Scientist: The target is a lipoyl-binding domain-containing protein from Lacticaseibacillus saniviri, possibly just one domain of it, and the binder is an antibody Fv.

Target sequence: MAYFWQEEQADGTTKLGLTTEAQEELGQIKFVDLPDIGDQVTVDEPLFAVEAEKAVLDLDSPITGQVMQVHAALADQPELLNDMSQKQNWVVTVKQPK

Starting heavy and light chains: VH: EVQLQESGPSLVKPSQTLSLTCSVTGDSSTSRISSWIRKFPGNKLEYMGYIFYDGYTSYHPSLKSRISITRDTSKNQYYLQLNSVTTEDTATYYCARNLGRYWGQGTSVTVSS VL: DIVLTQSPATLSVTPGDSVSLSCRASQSVSRYLHWYQQKSHESPRLLIKYASTLMSGIPSRFSGSGSGTDFTLSINSVETEDFGMYFCQQSYTAAITFGGGTKLEIK

Backbone model:
Amino acid sequence: MAYFWQEEQADGTTKLGLTTEAQEELGQIKFVDLPDIGDQVTVDEPLFAVEAEKAVLDLDSPITGQVMQVHAALADQPELLNDMSQKQNWVVTVKQPK
Amino acid sequence: EVQLQESGPSLVKPSQTLSLTCSVTGDSSTSRISSWIRKFPGNKLEYMGYIFYDGYTSYHPSLKSRISITRDTSKNQYYLQLNSVTTEDTATYYCARNLGRYWGQGTSVTVSS
Amino acid sequence: DIVLTQSPATLSVTPGDSVSLSCRASQSVSRYLHWYQQKSHESPRLLIKYASTLMSGIPSRFSGSGSGTDFTLSINSVETEDFGMYFCQQSYTAAITFGGGTKLEIK
């Protein structure tokens, strides 16, 4: 199962957010632990962590690169990750190398 | 590579507080979850609790009245306090990251008079 | 607490045998069931996460299956380095628990 949708941005970064499948699997997101802008993320290594209604886990990154933006509102409103809209359920943007 | 090392006393008297430190070194990780896990004599594992980078903690219900997990992000260290120990708390204590992807070497703690 | 029951407690095999280790949960944990190996005098090592996802660097002779309450760790053609303890662990709830373990030993 793919936890993240990916969307290429006009600035060449890739936006990552939770898929509908991930939302259904995890249930209500209660707490998140987000990366910082500038952090290096690596494919198959943790991107961010959640405590959800149906699981506690690190969610592994689907790509390698540097975090350029973070959806900072998630620290106070983790329920935005359960929103149907990709405008709300995104987590980070990542600049891939090359 | 991420490396974890536990440190603290190997012998603690009953009714005292057990205090352990986990020092983290090596390649950085974006994961912010740090955990304490112990193994009793007889090969029984207990997940004691975890802490997020922002300080949010969750503890095993059986330990909730006696346990505290804290961190110092400037030193890249995480701490366990377990109050009012008894001989039943004798175990090997492990720190871990990413909910058990990375483990320290473990430190043996005996609770005895 | 979700209780994880591992069976058998001890499994004696000859290198080259294929084996299956069982973990049964007292209630559904969906796929949030993980497998660890712990050899003598070593720390636990994560083998399988989310029931069936093999961790990087783990030999392909290891595999996991199951969901809900019944889970299996399979080792196809056991090697001498595989002997030791195997634990399952659930992360379906914040009260994370381990199974009692299965000892894999040489016959």

Where is the site?

Colleague: Mostly on the target's strands, around F31 to D33 and L47 to D60, plus nearby loops and a helix carrying E25. It mixes acidic side chains with hydrophobic ones such as V56 and L57. Numbering runs sequentially along each chain, without an antibody scheme. Every structure and effect on binding here is a model's prediction, plausible perhaps, but unmeasured.

Scientist: What happens with heavy S to V at position 31 plus heavy L to R at position 99?

Colleague: Predicted binding is reduced. In the parent, our best design so far, heavy S31 hydrogen-bonds to target D58, and heavy L99 rests against target V56 and L57. Valine cannot make that bond, and arginine brings charge to a hydrophobic patch. Either could be responsible, and the variant's placement is too uncertain to read new contacts.

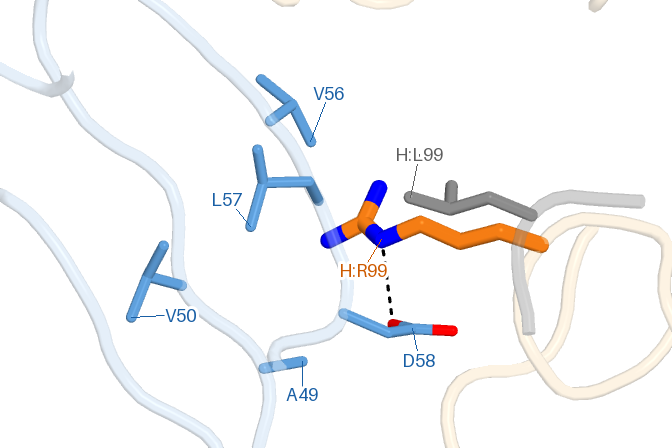
Heavy L to R at position 99, with the old side chain gray, the new one orange, and target residues including V56, L57 and D58 blue. Here and below, any dashes link polar atoms that lie close in one sampled model; the text counts only contacts that most of the models share.

Scientist: And light R to Y at position 31, in CDR-L1?

Colleague: That variant is less likely to bind, by the model. The arginine forms a salt bridge with target E25 and a hydrogen bond with target Y3. Tyrosine has no reliable pose, but losing the positive charge beside E25 is a plausible cause.

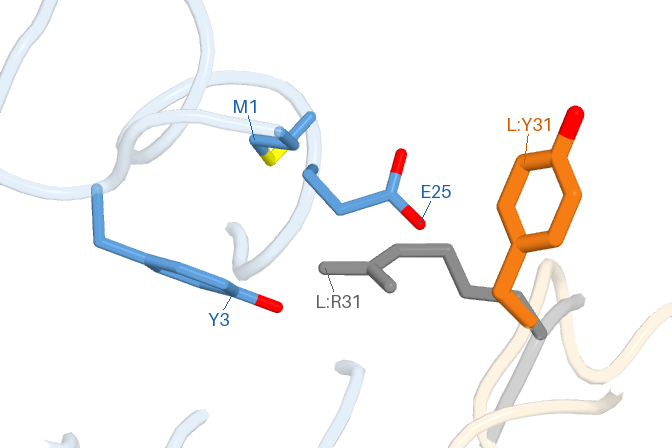
Light R to Y at position 31, near target M1, Y3 and E25.

Scientist: In CDR-H2, what about heavy F to T at position 52?

Colleague: The modelled interface deteriorates. The phenylalanine lies against target F31, V32 and D33. Threonine is probably too small and polar to cover that stretch, though the model cannot place this variant with confidence.

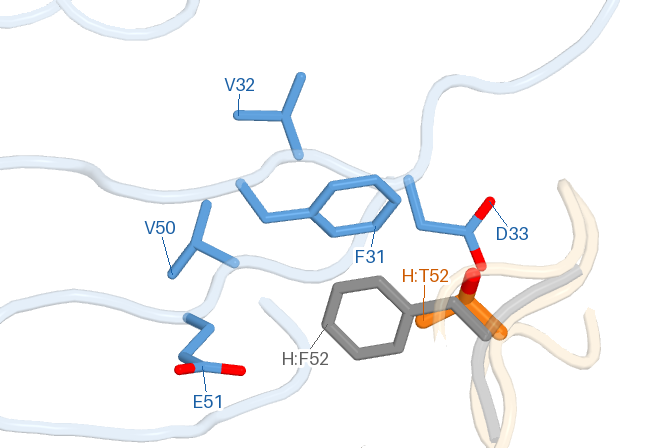
Heavy F to T at position 52, beside target F31, V32 and D33.

Scientist: And heavy F to G at position 52?

Colleague: Predicted binding is reduced, again without a trustworthy pose. Glycine removes the side chain altogether, presumably giving up the ring's packing and loosening the loop.

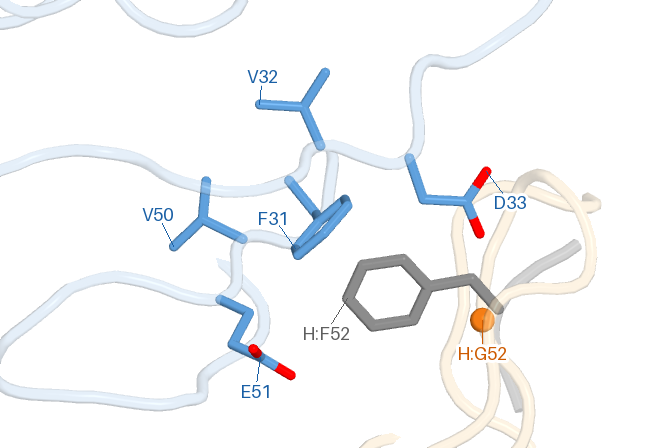
Heavy F to G at position 52, overlaid on the parent's pose beside target F31, V32 and D33.

Scientist: Next are heavy Y to D at position 53 and heavy D to N at position 54, together.

Colleague: The modelled interface improves greatly, and this becomes the parent. Heavy D54 only grazed target V32 and D33, whereas N54 hydrogen-bonds to the backbone of V32, lies against D33 and bonds to it through its own backbone. Position 53 keeps its backbone bond to D33, although it now puts like charges close together. Heavy R32 also gains contacts with target P35 and D58. A neutral amide seems to suit position 54, but this pair alone cannot apportion the credit.

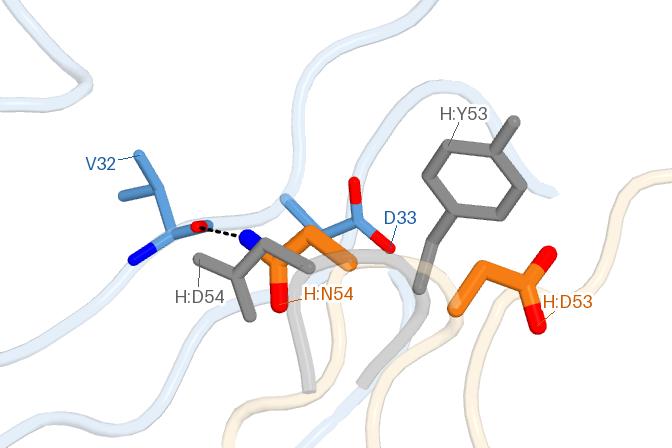
Heavy Y to D at position 53 and D to N at position 54, with target V32 and D33.

Scientist: What does light S to N at position 91 do, in CDR-L3?

Colleague: It makes the design more likely to bind, by the model, and is carried forward. Serine pairs backbone to backbone with target V56. Asparagine keeps that pairing and adds a hydrogen bond to the V56 backbone, perhaps because its amide reaches farther. Heavy F52 and light I96 also settle against V56, while heavy L99 leaves it and light Y32 loses its bond to target E25.

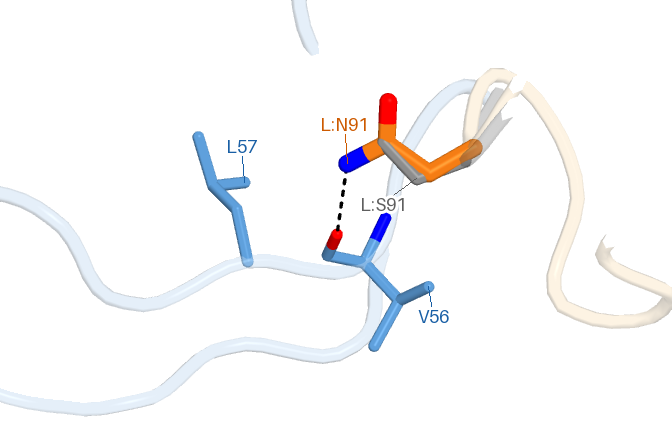
Light S to N at position 91, beside target V56 and L57.

Scientist: Take heavy F to P at position 52 with light Y to F at position 92.

Colleague: Predicted binding is sharply reduced, and the pose becomes uncertain. In this parent, heavy F52 touches target V32, D33, A49 to E51 and V56, while light Y92 leans on target K54. I suspect the proline, which removes the aromatic ring and constrains the backbone, but the mutations are not separated.

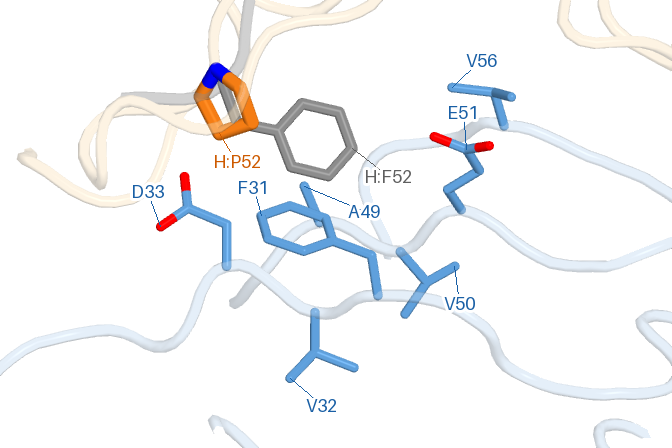
Heavy F to P at position 52, among target V32, D33, A49, V50, E51 and V56.

Scientist: How about heavy N to S at position 54?

Colleague: The modelled interface deteriorates, so asparagine stays. Serine keeps the backbone bond to target D33 and adds another hydrogen bond to it, but loses the packing there and the bond to the target V32 backbone. It may simply be too short.

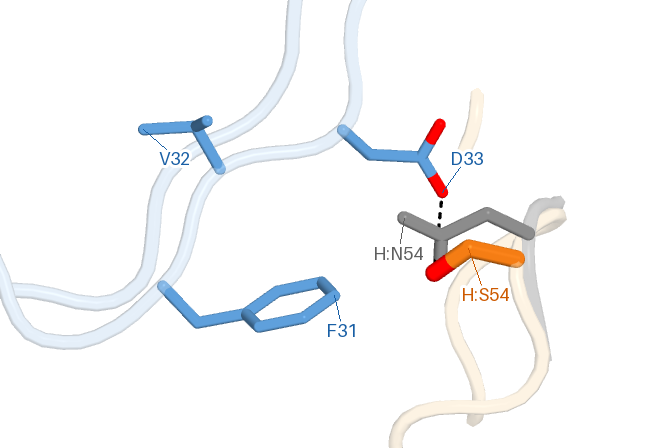
Heavy N to S at position 54, near target F31, V32 and D33.

Scientist: And heavy F to R at position 52?

Colleague: The design is far less likely to bind, by the model, which finds no dependable placement. Although target D33 and E51 are close, a flexible, charged side chain apparently cannot replace a flat hydrophobic ring between them.

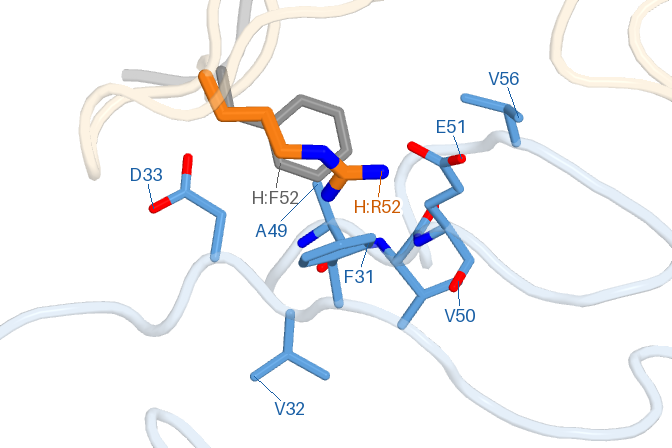
Heavy F to R at position 52, among target V32, D33, V50, E51 and V56.

Scientist: What if heavy position 54 goes from N back to D?

Colleague: Predicted binding is strongly reduced. Aspartate still touches target D33 and keeps the backbone bond, but it brings a like charge close and cannot donate a hydrogen bond to the target V32 backbone. With shape almost unchanged, this suggests the amide matters, and supports its part in the earlier paired gain.

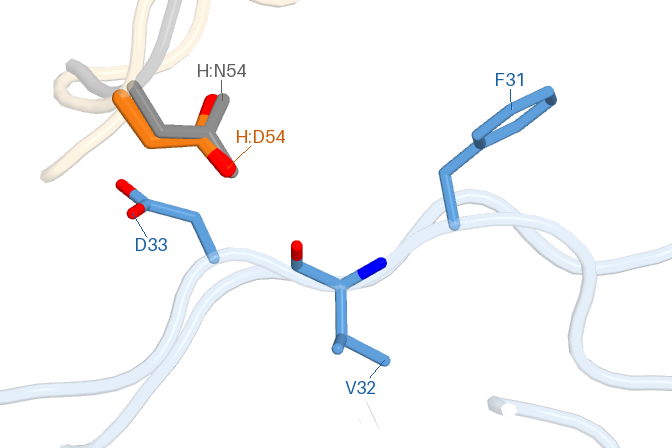
Heavy N to D at position 54, with target F31, V32 and D33.

Scientist: Next door, what about heavy D to K at position 53?

Colleague: The modelled interface deteriorates badly. Lysine removes the like-charge pairing with target D33 and keeps the backbone bond, yet forms no salt bridge. Heavy T30 slips off target P46 and heavy I33 off target L57, but other contacts appear. The contacts don't explain so large a drop.

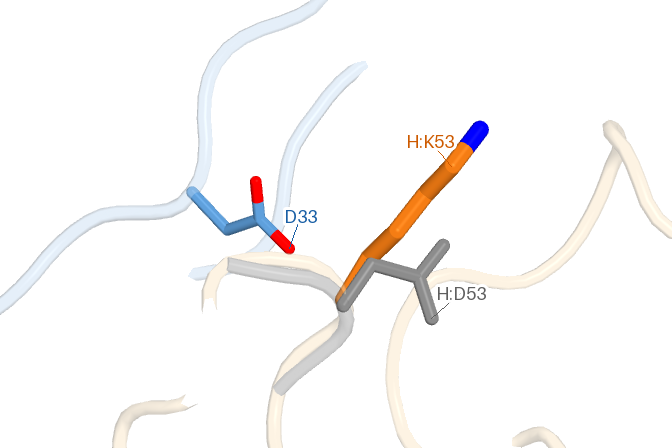
Heavy D to K at position 53, beside target D33.

Scientist: In CDR-H1, what comes of heavy R to L at position 32?

Colleague: It is less likely to bind, by the model. The arginine forms salt bridges with target D33 and D39, hydrogen-bonds to the L34 backbone and lies along P35 and F48. Leucine touches only target P46, and heavy S31 loses its bond to target D58. This acidic patch seems to need arginine's reach and charge.

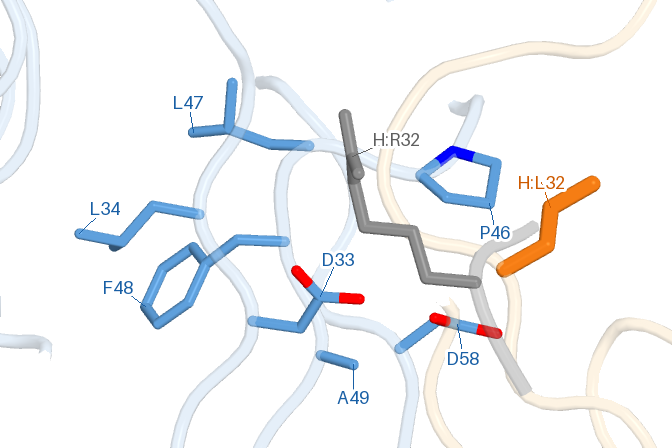
Heavy R to L at position 32, near target D33, L34, P46, F48 and D58.

Scientist: Consider heavy S to H at position 31 with heavy F to M at position 52.

Colleague: Predicted binding is much reduced. Histidine trades serine's bond to target D58 for new ones, including bonds to target D33 and D36, while heavy R32 loses its salt bridge to D33. Methionine keeps some of the ring's contacts but misses target V32 and V56. A rearranged CDR-H1, thinner packing or both could outweigh the new bonds.

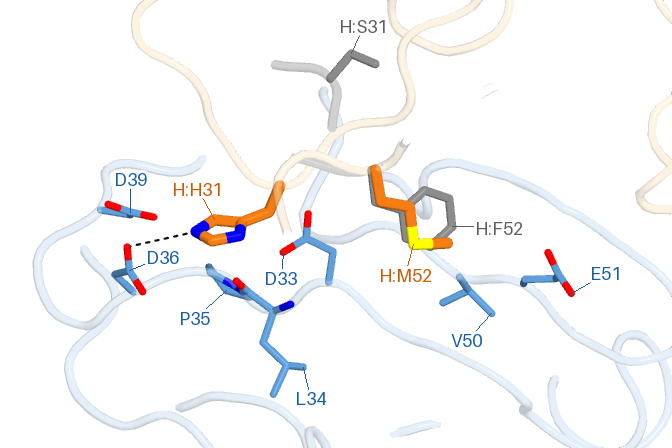
Heavy S to H at position 31 and F to M at position 52, with target D33, D36, V50 and E51.

Scientist: And heavy N to F at position 54 with light Y to F at position 92?

Colleague: The modelled interface deteriorates markedly. Heavy F54 covers target F31 to D33 but loses the bond to the V32 backbone, and heavy F52 loses touch with V32. Light F92 still leans on target K54 and gains a backbone bond with A55. The loss at heavy 54 fits the other substitutions there, though the light mutation may contribute.

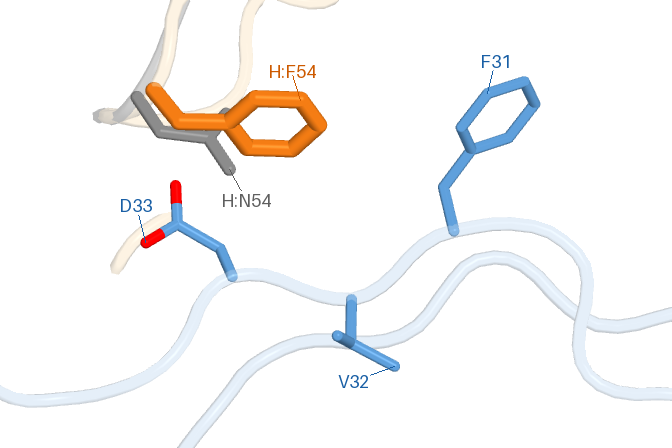
Heavy N to F at position 54, against target F31, V32 and D33.

Scientist: What about light Y to W at position 50, in CDR-L2?

Colleague: Predicted binding is essentially unchanged, so the parent keeps tyrosine. Both rings rest on target L57, and the larger one finds no new partner. Light Y32 regains its bond to target E25, without evident benefit.

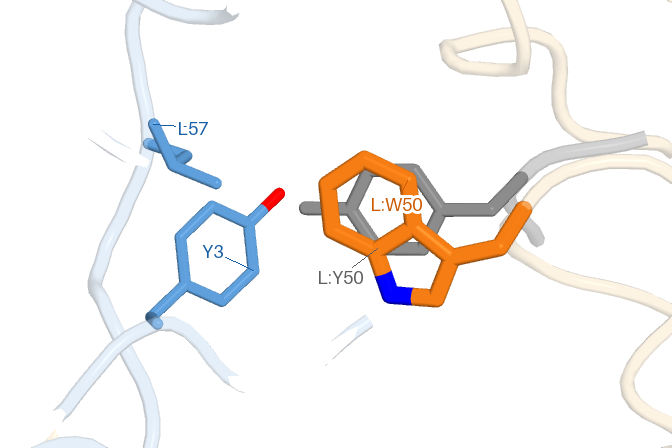
Light Y to W at position 50, near target Y3 and L57.

Scientist: How does heavy D to R at position 53 fare with heavy L to I at position 99?

Colleague: That variant is less likely to bind, by the model. Arginine keeps the backbone bond to target D33 and adds a salt bridge to target D36. Isoleucine loses leucine's contact with target L57 and only brushes V56. The lost packing may matter, but lysine alone at heavy 53 is also unfavorable, so neither mutation is cleared.

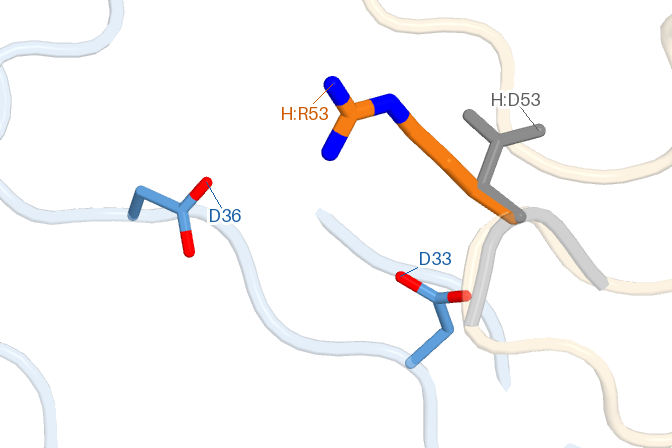
Heavy D to R at position 53, with target D33 and D36.

Scientist: And light S to N at position 30, in CDR-L1?

Colleague: The modelled interface improves, and the mutation is kept. Serine hydrogen-bonds to target E25, while asparagine hardly reaches it. Light Y32 bonds to E25 instead, and light Y92 gains a backbone bond with target A55, though heavy F52 and light I96 leave target V56. Both new bonds also appear in unfavorable variants, so the contacts leave this gain unexplained.

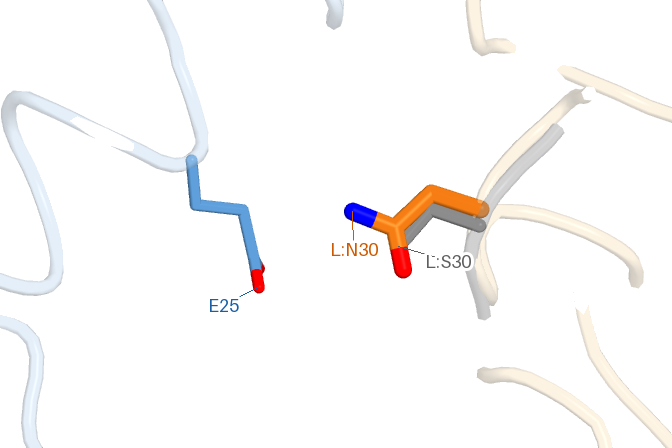
Light S to N at position 30, beside target E25.

Scientist: Which design comes out best overall?

Colleague: That one. It carries heavy D53 and N54 with light N30 and N91. Its predicted binding is greatly improved over the start, and its modelled interface is confident.

Final heavy and light chains: VH: EVQLQESGPSLVKPSQTLSLTCSVTGDSSTSRISSWIRKFPGNKLEYMGYIFDNGYTSYHPSLKSRISITRDTSKNQYYLQLNSVTTEDTATYYCARNLGRYWGQGTSVTVSS VL: DIVLTQSPATLSVTPGDSVSLSCRASQSVNRYLHWYQQKSHESPRLLIKYASTLMSGIPSRFSGSGSGTDFTLSINSVETEDFGMYFCQQNYTAAITFGGGTKLEIK

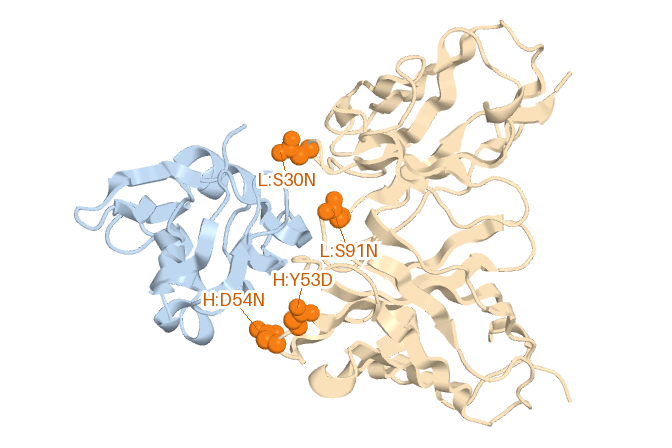
The final complex, with the target pale blue, the binder pale orange and side chains that differ from the start as orange spheres.

Scientist: So what does this target want from a binder?

Colleague: The predictions favor arginine at heavy 32 for target D33 and D39, and at light 31 for target E25. They favor phenylalanine at heavy 52, lying between the target's strands, and asparagine at heavy 54 and light 91, bonding to the backbones of target V32 and V56. Aspartate at heavy 53 and asparagine at light 30 belong to the best design, for less clear reasons. Target L57 takes either tyrosine or tryptophan at light 50. Heavy S31 and L99 seem worth keeping, though they change only in pairs.

By the model, avoid shrinking or charging heavy 52, and avoid an acid or a side chain too short to reach V32 at heavy 54. Nor should positive charge be added just because the site is acidic: at heavy 52 and 53, it reduces predicted binding.